The target was a ChrR-like cupin domain-containing protein from Pseudomonadota.

Target sequence: MTSQTATASSRDTLLSLDPASLPWVPWAMPGTQFKLLSADPESGRFSLMIRLEKNCNAPSHRHIGAVEGLVLEGGFHYDDAPDVRYTAGMYVLERDGAVHRPVSPEGAVMFAVFHGPIEGLDDEGNVTGRIGCGWHVRTWGAALAAISSPSPSR

Starting minibinder sequence: MTIEEKIKKLVEEIKEKFKDKDYDIFLGFKGEGKGFLLLIIENKKEEDFYLLQASVDKDNVEEIVDKIFDKAVEIIKQ

Computed backbone of the complex, before any changes:
Amino acid sequence: MTSQTATASSRDTLLSLDPASLPWVPWAMPGTQFKLLSADPESGRFSLMIRLEKNCNAPSHRHIGAVEGLVLEGGFHYDDAPDVRYTAGMYVLERDGAVHRPVSPEGAVMFAVFHGPIEGLDDEGNVTGRIGCGWHVRTWGAALAAISSPSPSR
Amino acid sequence: MTIEEKIKKLVEEIKEKFKDKDYDIFLGFKGEGKGFLLLIIENKKEEDFYLLQASVDKDNVEEIVDKIFDKAVEIIKQ
Repeated sequence: MTSQTATASSRDTLLSLDPASLPWVPWAMPGTQFKLLSADPESGRFSLMIRLEKNCNAPSHRHIGAVEGLVLEGGFHYDDAPDVRYTAGMYVLERDGAVHRPVSPEGAVMFAVFHGPIEGLDDEGNVTGRIGCGWHVRTWGAALAAISSPSPSR
Repeated sequence: MTIEEKIKKLVEEIKEKFKDKDYDIFLGFKGEGKGFLLLIIENKKEEDFYLLQASVDKDNVEEIVDKIFDKAVEIIKQ
């Protein structure tokens, strides 16, 4: 009996990314920052490191597509379920169309994969903005360009 | 050759190789020690992009630059 492994395909050079080597960049909501880890325009998927500052109280938002999160530090809860606290090591799944308001008295750091854009909502439930794969890439690129070299003049 | 000099050379090679393409290329890095290399290739004709980034240090920067350059060439030749 032999175990078959896929060794004939490309052993392409693997790129690795240590998030500690990346800066935190202000995110769309006050009191939050992100690091962009990956983005795919074809599927719309992107993945982030997310930091919620102490006493973060972000506005409600809706996810188009699922969001998978893993809490790395601190914790948070949803405003409508304060007894359920998500802390380091816990996996969180937010289903397509979920509307949530995260609350983080102690702050949090998490890894998250977004399978689609985030829609900000006003108090009446109207969409106020939409940030997806493209927005994150452009925002990340601009922020890192400001601190990078070489930086040729126009 | 310093890390900054190696990155400068990469930027020059990418700009020269792809100067007539419909792509925008952004390269960035964080100084000495532990840093990153970021390449965004945006195809404005088809309104899509590729994001290539990796962590670098003084021991692996040349390898990482070569890897990112090779992947960028594959993407552009499609």

All structures and outcomes here were computed, and none was checked by experiment.

The first step, F36→L, was predicted to be harmful relative to the starting design, which served as the parent. On the binder's second strand, F36 had lain against target L22, L144 and I147. Leucine kept only L22 and the binder shifted, suggesting that the larger ring was needed to span this hydrophobic patch.

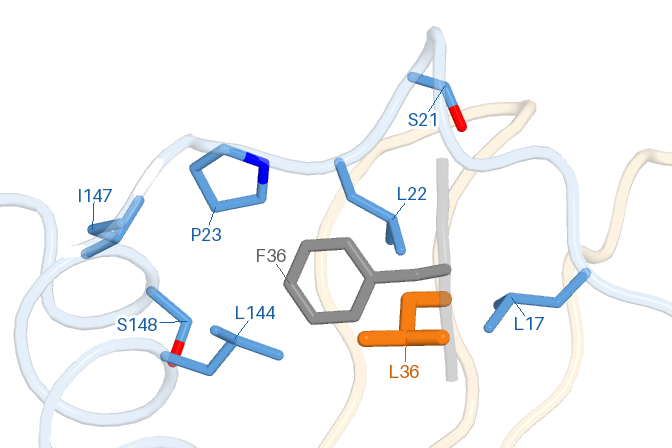
F36→L is shown with the old side chain in gray, the new one in orange and target residues, including L22, L144 and I147, in blue. Dashes in these pictures mark polar contacts in a single prediction; a bond that most other predictions lack is treated as absent in the text.

G35→N also came out behind in the prediction. The glycine, on the second strand, had made a backbone hydrogen bond to target S21, whereas asparagine only grazed that residue. A side chain here may have prevented the close approach that the bond required.

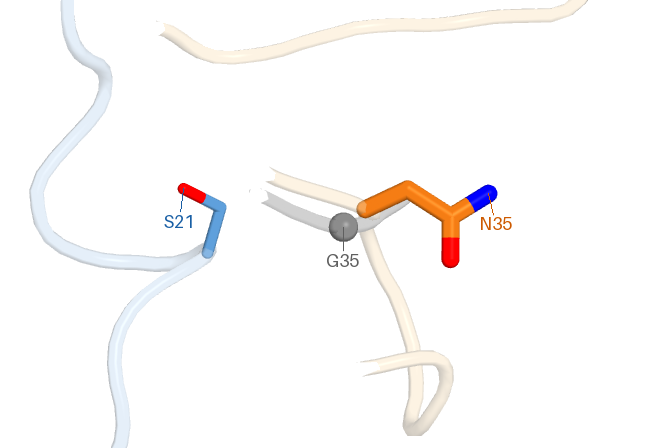
G35→N is shown beside target S21.

D48→S + Q53→I + A54→G was computed to be strongly unfavorable. In the parent's third strand, D48 had brushed target P41, A54 had rested on L15, and Q53 had contacted L17 while hydrogen bonding to W140 and the backbone of L36 and L37. The variant could not be placed reliably. Isoleucine's inability to form those side-chain bonds was a plausible cause, though it was not tested alone.

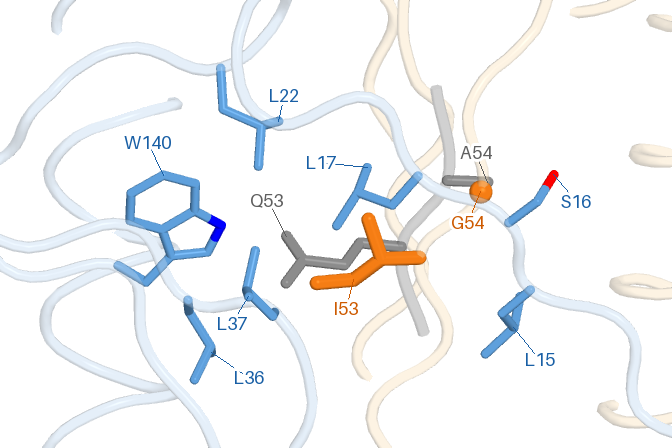
Q53→I + A54→G is shown with target L15, L17, L36, L37 and W140.

For F29→Q + A54→I + K71→N, the predicted effect was negative. Binder position 29, on the first strand, lost its backbone hydrogen bond to target S148. Position 54 and position 71, on the second helix, both let go of target L15, although binder L52 reached it in the altered pose. Binder Q53 also lost its bond to target L37, so several losses could have contributed.

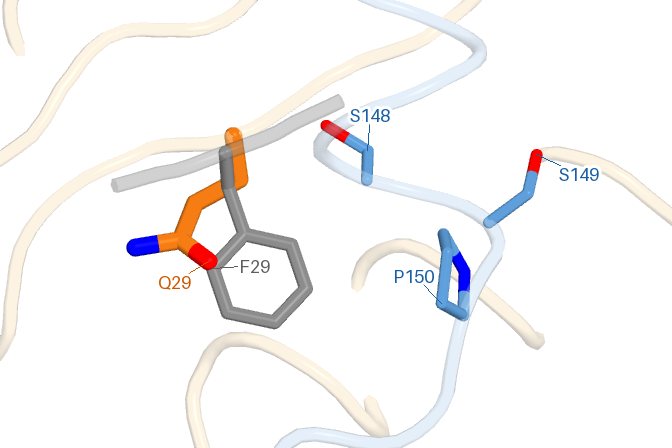
F29→Q is shown near target S148, S149 and P150.

K67→L was predicted to be harmless but brought no gain, and was not kept. The lysine, on the second helix, had leaned on target L15; leucine met the neighboring L14 as the binder moved. One nonpolar contact seemed to have been traded for another of similar value.

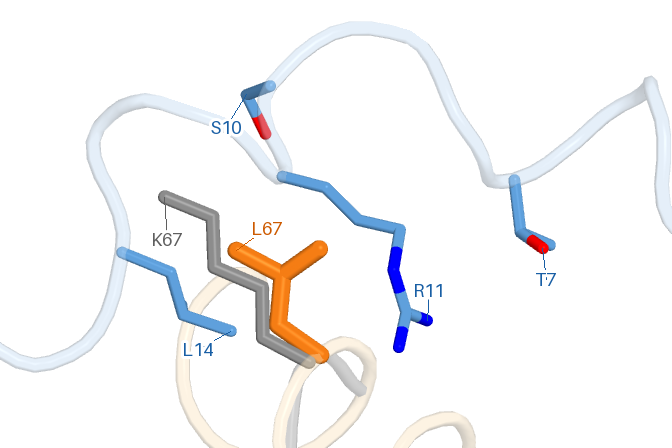
K67→L is shown near target R11 and L14, with the old binder laid onto the new pose.

V11→A + A54→F + K71→A was expected to hurt. Binder position 11, on the first helix, had no lasting target contact in either form. Positions 54 and 71 lost target L15, as did binder K67 and I68, and the new ring only skimmed target L14 and L17. Binder Q53 again lost its bond to target L37. Crowding at 54, shortening at 71 or both may have disrupted the cluster around L15.

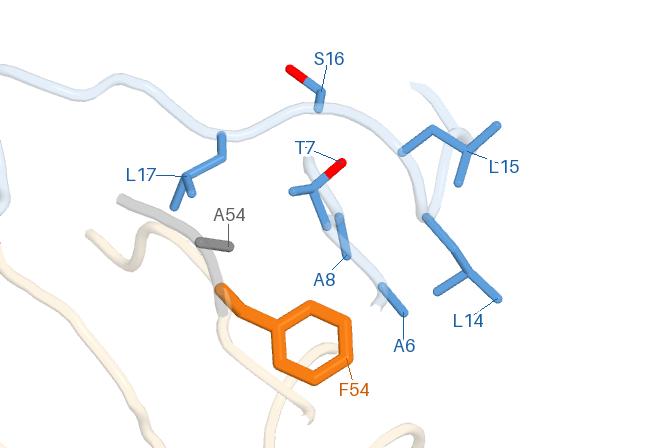
A54→F is shown with target L14, L15, S16 and L17.

The step G35→T + L38→I + S55→V came out behind in the prediction. Threonine, like asparagine before it, gave up the backbone bond to target S21. On the second strand, I38 kept target L144 but lost W140. On the third, V55 preserved the backbone pairing with target S16 and touched L17, but lacked serine's hydrogen bonds to S21 and the D18 backbone. The added nonpolar contact apparently did not make up for these losses.

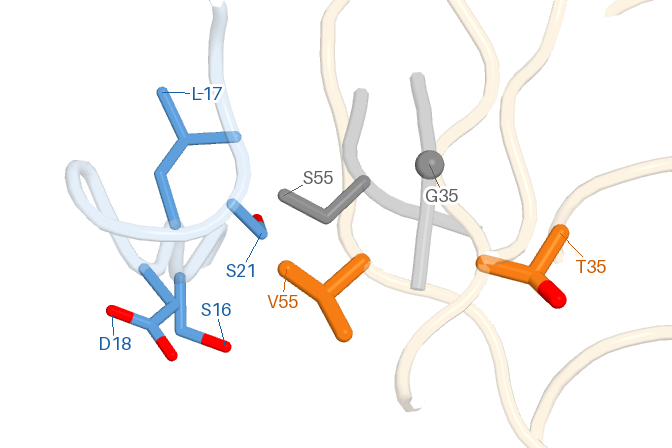
S55→V + G35→T is shown with target S16, L17, D18 and S21.

K8→E + F49→Y + E74→K was computed to be unfavorable. On the third strand, F49 had contacted target A39, P41, C133 and V137; tyrosine lay instead along G134, V137 and R138, hydrogen bonding to the arginine. The two charge reversals sat on binder helices with no steady target contact. They could still have affected the fold or its electrostatics, so the tyrosine could not be singled out.

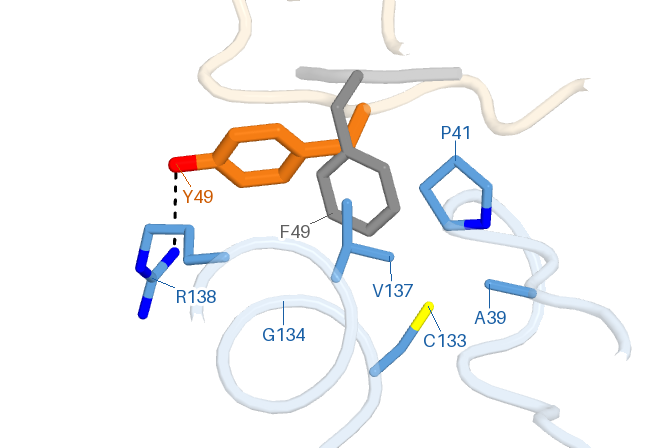
F49→Y is shown among target A39, P41, C133, G134, V137 and R138.

The predicted effect of F36→I + L51→V + S55→V was strongly negative. In the parent, F36 had bridged target L22 and the L144 helix, third-strand L51 had met target L36 and S38, and S55 had bonded to target S16, D18 and S21. No dependable binding geometry emerged for the variant. Shrinking two hydrophobic side chains while removing a hydroxyl probably weakened too many attachment points at once.

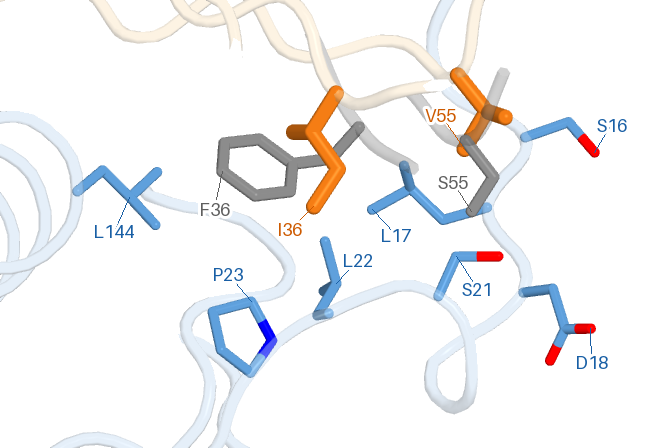
F36→I + S55→V is shown with target S16, D18, S21, L22 and L144.

D48→N + F49→S + K71→P was predicted to be harmful. N48 lost a marginal contact with target P41, S49 retained only target V137, and P71 no longer reached target L15. Binder Q53 and S55 each lost a hydrogen bond as the pose changed. Proline may also have distorted the second helix, leaving the cause unresolved.

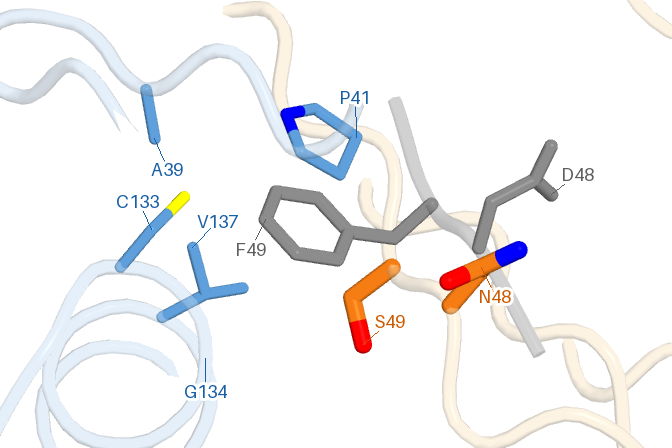
F49→S + D48→N is shown with target A39, P41, C133 and V137.

K34→F came out about level in the prediction, and the parent was retained. This binder loop lysine had formed a salt bridge with target D18 and rested against S21, while phenylalanine merely brushed S21. The salt bridge therefore appeared dispensable, as solvent-exposed charge pairs often are.

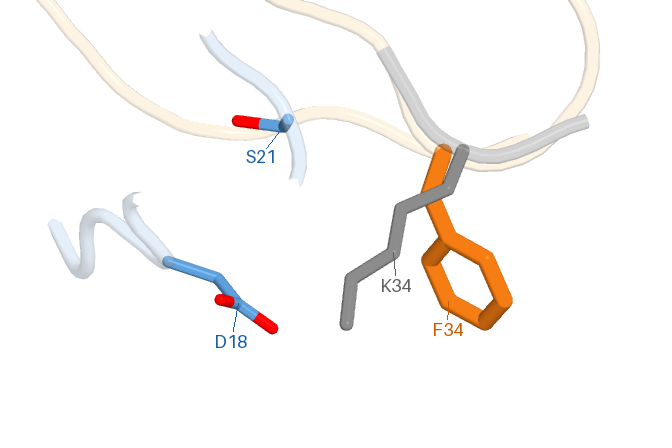
K34→F is shown beside target D18 and S21.

G28→H + L38→A + F49→Y was predicted to be helpful, and the variant became the parent. On the first strand, histidine reached target L144 and A145, where glycine had only grazed S148. A38 largely withdrew from target W140 and L144, while Y49 again lay along target G134, V137 and R138. In the adjusted pose, binder Y50 met target P41, and binder L51 exchanged target S38 for W140. Since the tyrosine had also appeared in a losing variant, adding bulk at 28 while removing it at 38 may have mattered, but no substitution was isolated.

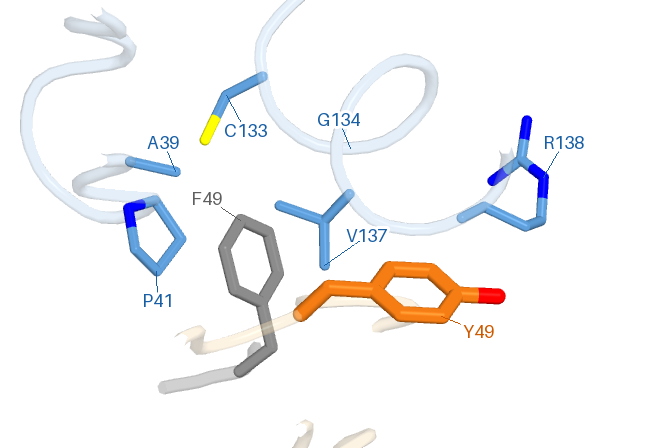
F49→Y is shown with target P41, G134, V137 and R138.

L27→Q + Q53→A + S55→N came out behind the new parent in the prediction. A53 still touched target L17 but lost the hydrogen bonds to L36, L37 and W140. N55 kept all of serine's bonding partners, and first-strand position 27 lost only a faint contact with target P152. The missing glutamine bonds were the likeliest explanation, although binder F29 also lost a backbone bond to target S149.

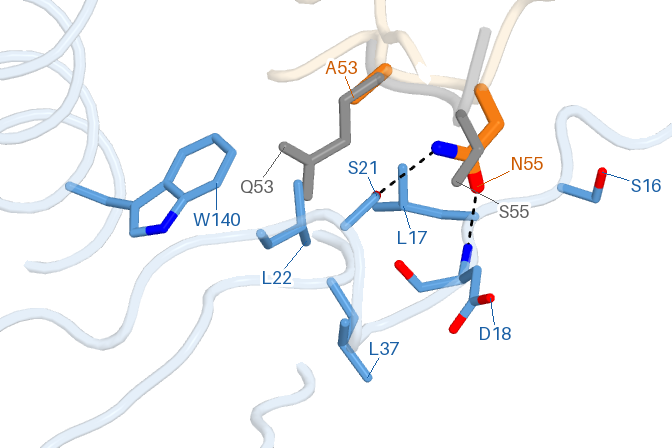
S55→N + Q53→A is shown with target S16, D18, S21, L37 and W140.

I40→G + Q53→F + S55→D was expected to hurt badly. Glycine removed the second-strand side chain that had covered target V137, phenylalanine could not reproduce the hydrogen bonds of binder Q53, and aspartate put a negative charge where serine had bonded to the backbone of target D18. Any of these could help explain why the model found no convincing placement.

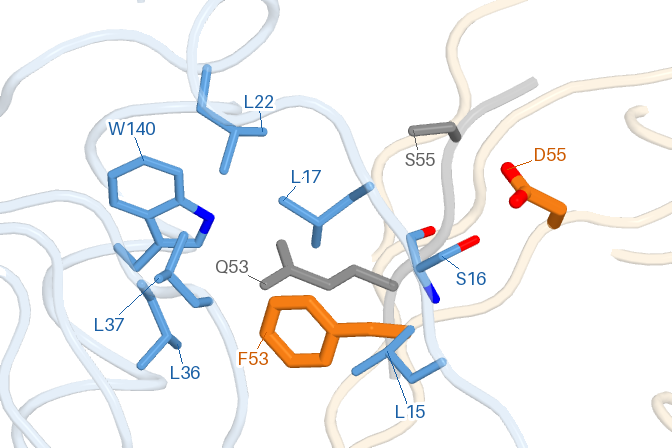
Q53→F + S55→D is shown with target S16, L17, L36, L37 and W140.

Y23→F + D48→R + I68→L was computed to be favorable, and all three substitutions were carried forward. R48 kept aspartate's contact with target P41 and added a hydrogen bond to its backbone; a positive charge may also have suited the adjacent target E42. L68 stayed on target L15, and binder loop position 23 remained off the interface. Binder F26 took over target L144 and A145 from H28 and also reached G141. Arginine offered the most direct explanation, though its share was unknown.

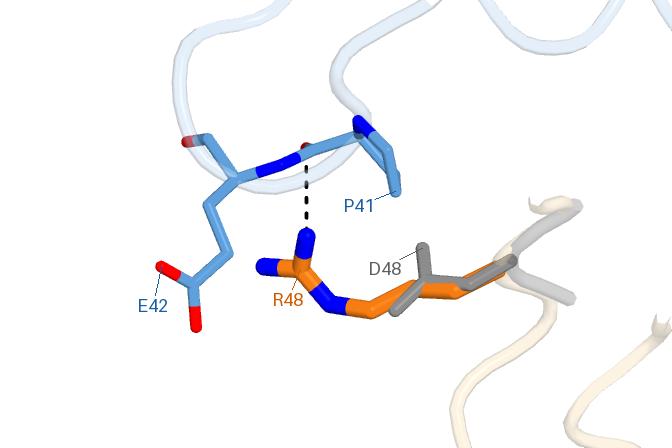
D48→R is shown beside target P41 and E42.

I40→R had a negative predicted effect. Arginine kept isoleucine's contact with target V137 and extended to G141, but the binder shifted, and its H28 replaced F26 on the target helix. A long, charged side chain probably suited this nonpolar surface less well than isoleucine, despite reaching more of it.

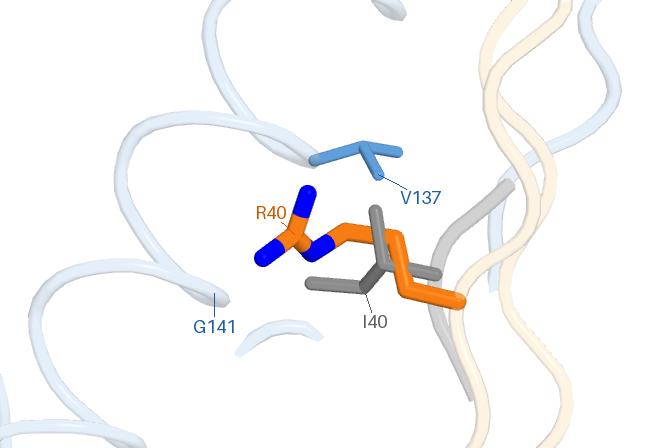
I40→R is shown with target V137 and G141.

L27→A came out ahead in the prediction and was adopted into the parent. Neither side chain had a steady target contact. Elsewhere, binder K34 regained its salt bridge with target D18, and binder H28 replaced F26 against target L144 and A145. The contacts did not readily explain the gain, since that exchange had also accompanied I40→R and the salt bridge had earlier seemed dispensable. The effect may have been indirect, through the seating of the first strand.

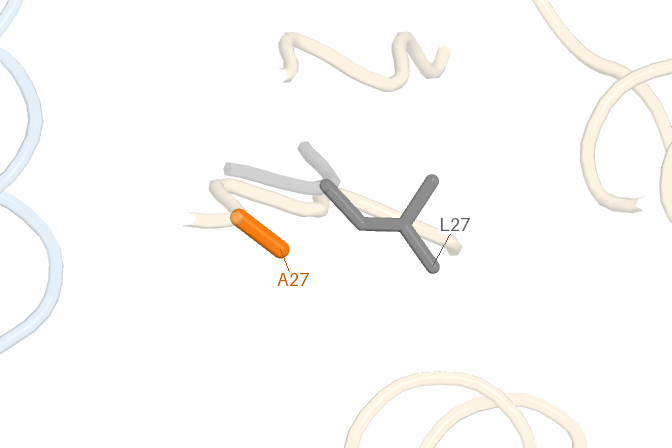
L27→A is shown with the old binder laid onto the new pose and no target residue close enough to draw.

R48→D + Y49→G + E63→V was computed to be roughly neutral and was not kept. Binder position 48 lost the salt bridge it had by then formed with target E42, G49 gave up most of tyrosine's contact with the target helix, and second-helix position 63 lost target T13. Meanwhile, the binder's own E42 gained a salt bridge with target R138, which may have offset the losses.

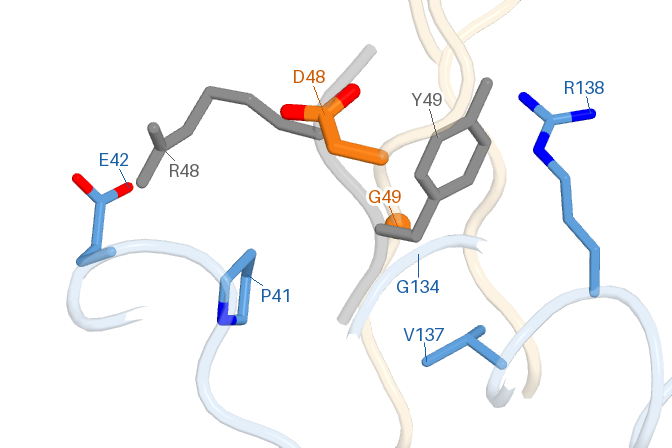
Y49→G + R48→D is shown with target P41, E42, G134, V137 and R138.

I40→Q + Y49→K + K71→Q was predicted to be very harmful. In the parent, I40 and Y49 had both covered target V137, and K71 had lain against target L15. The variant had no trustworthy pose. Making both partners of V137 polar, with a lysine potentially close to target R138, was a plausible cause, though the change at 71 could have contributed.

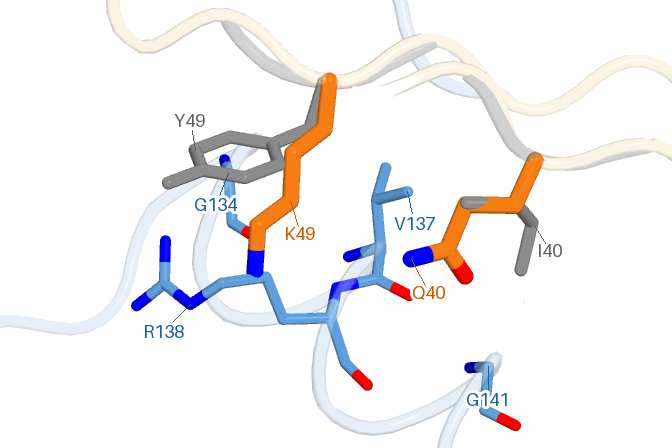
Y49→K + I40→Q is shown near target V137 and R138, with the variant laid onto the earlier design's pose.

The best design carried Y23→F + L27→A + G28→H + L38→A + D48→R + F49→Y + I68→L. It came out far ahead of the start in the prediction, with a confidently modelled interface.

Final sequence: MTIEEKIKKLVEEIKEKFKDKDFDIFAHFKGEGKGFLALIIENKKEERYYLLQASVDKDNVEEIVDKLFDKAVEIIKQ

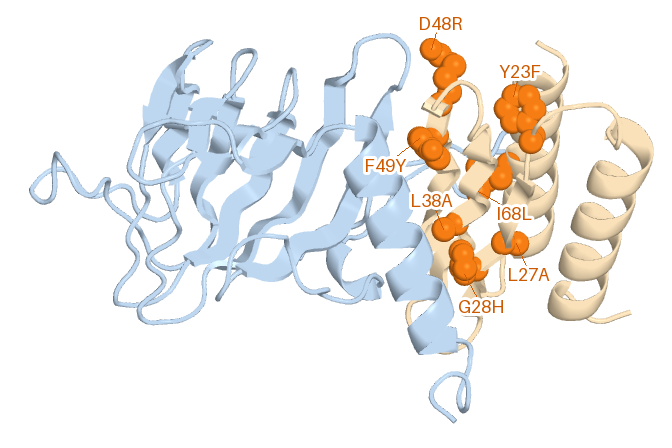
The whole final complex is shown with the target in pale blue, the binder in pale orange and the side chains that differ from the start as orange spheres.

Overall, the predictions favored a binder whose third strand paired with the target backbone at S16 and supplied well-placed polar side chains: glutamine at 53 for target W140 and the L36 backbone, and serine at 55 for target S21 and the D18 backbone. Every variant that replaced either fell behind, although always alongside other substitutions. Around these, the predictions favored nonpolar cover, with an aromatic ring at 36 for target L22 and L144, leucine at 51 for target L36 and W140, and isoleucine at 40 for target V137. Target L15 was enclosed by a small A54 together with binder I64, L68 and the lysines at 67 and 71.

Alanine at binder position 27 was the only substitution predicted to help on its own. H28, A38 and Y49 were favored as one group, and F23, R48 and L68 as another. Positions 34 and 67 each tolerated a hydrophobic replacement, and 48, 49 and 63 tolerated being changed together. The clearest things to avoid were a side chain in place of G35, a smaller aliphatic residue at 36 and a charge at 40. Combined substitutions also argued against bulk at 54, loss of K71 and removal of the hydrogen-bonding groups at 53 and 55.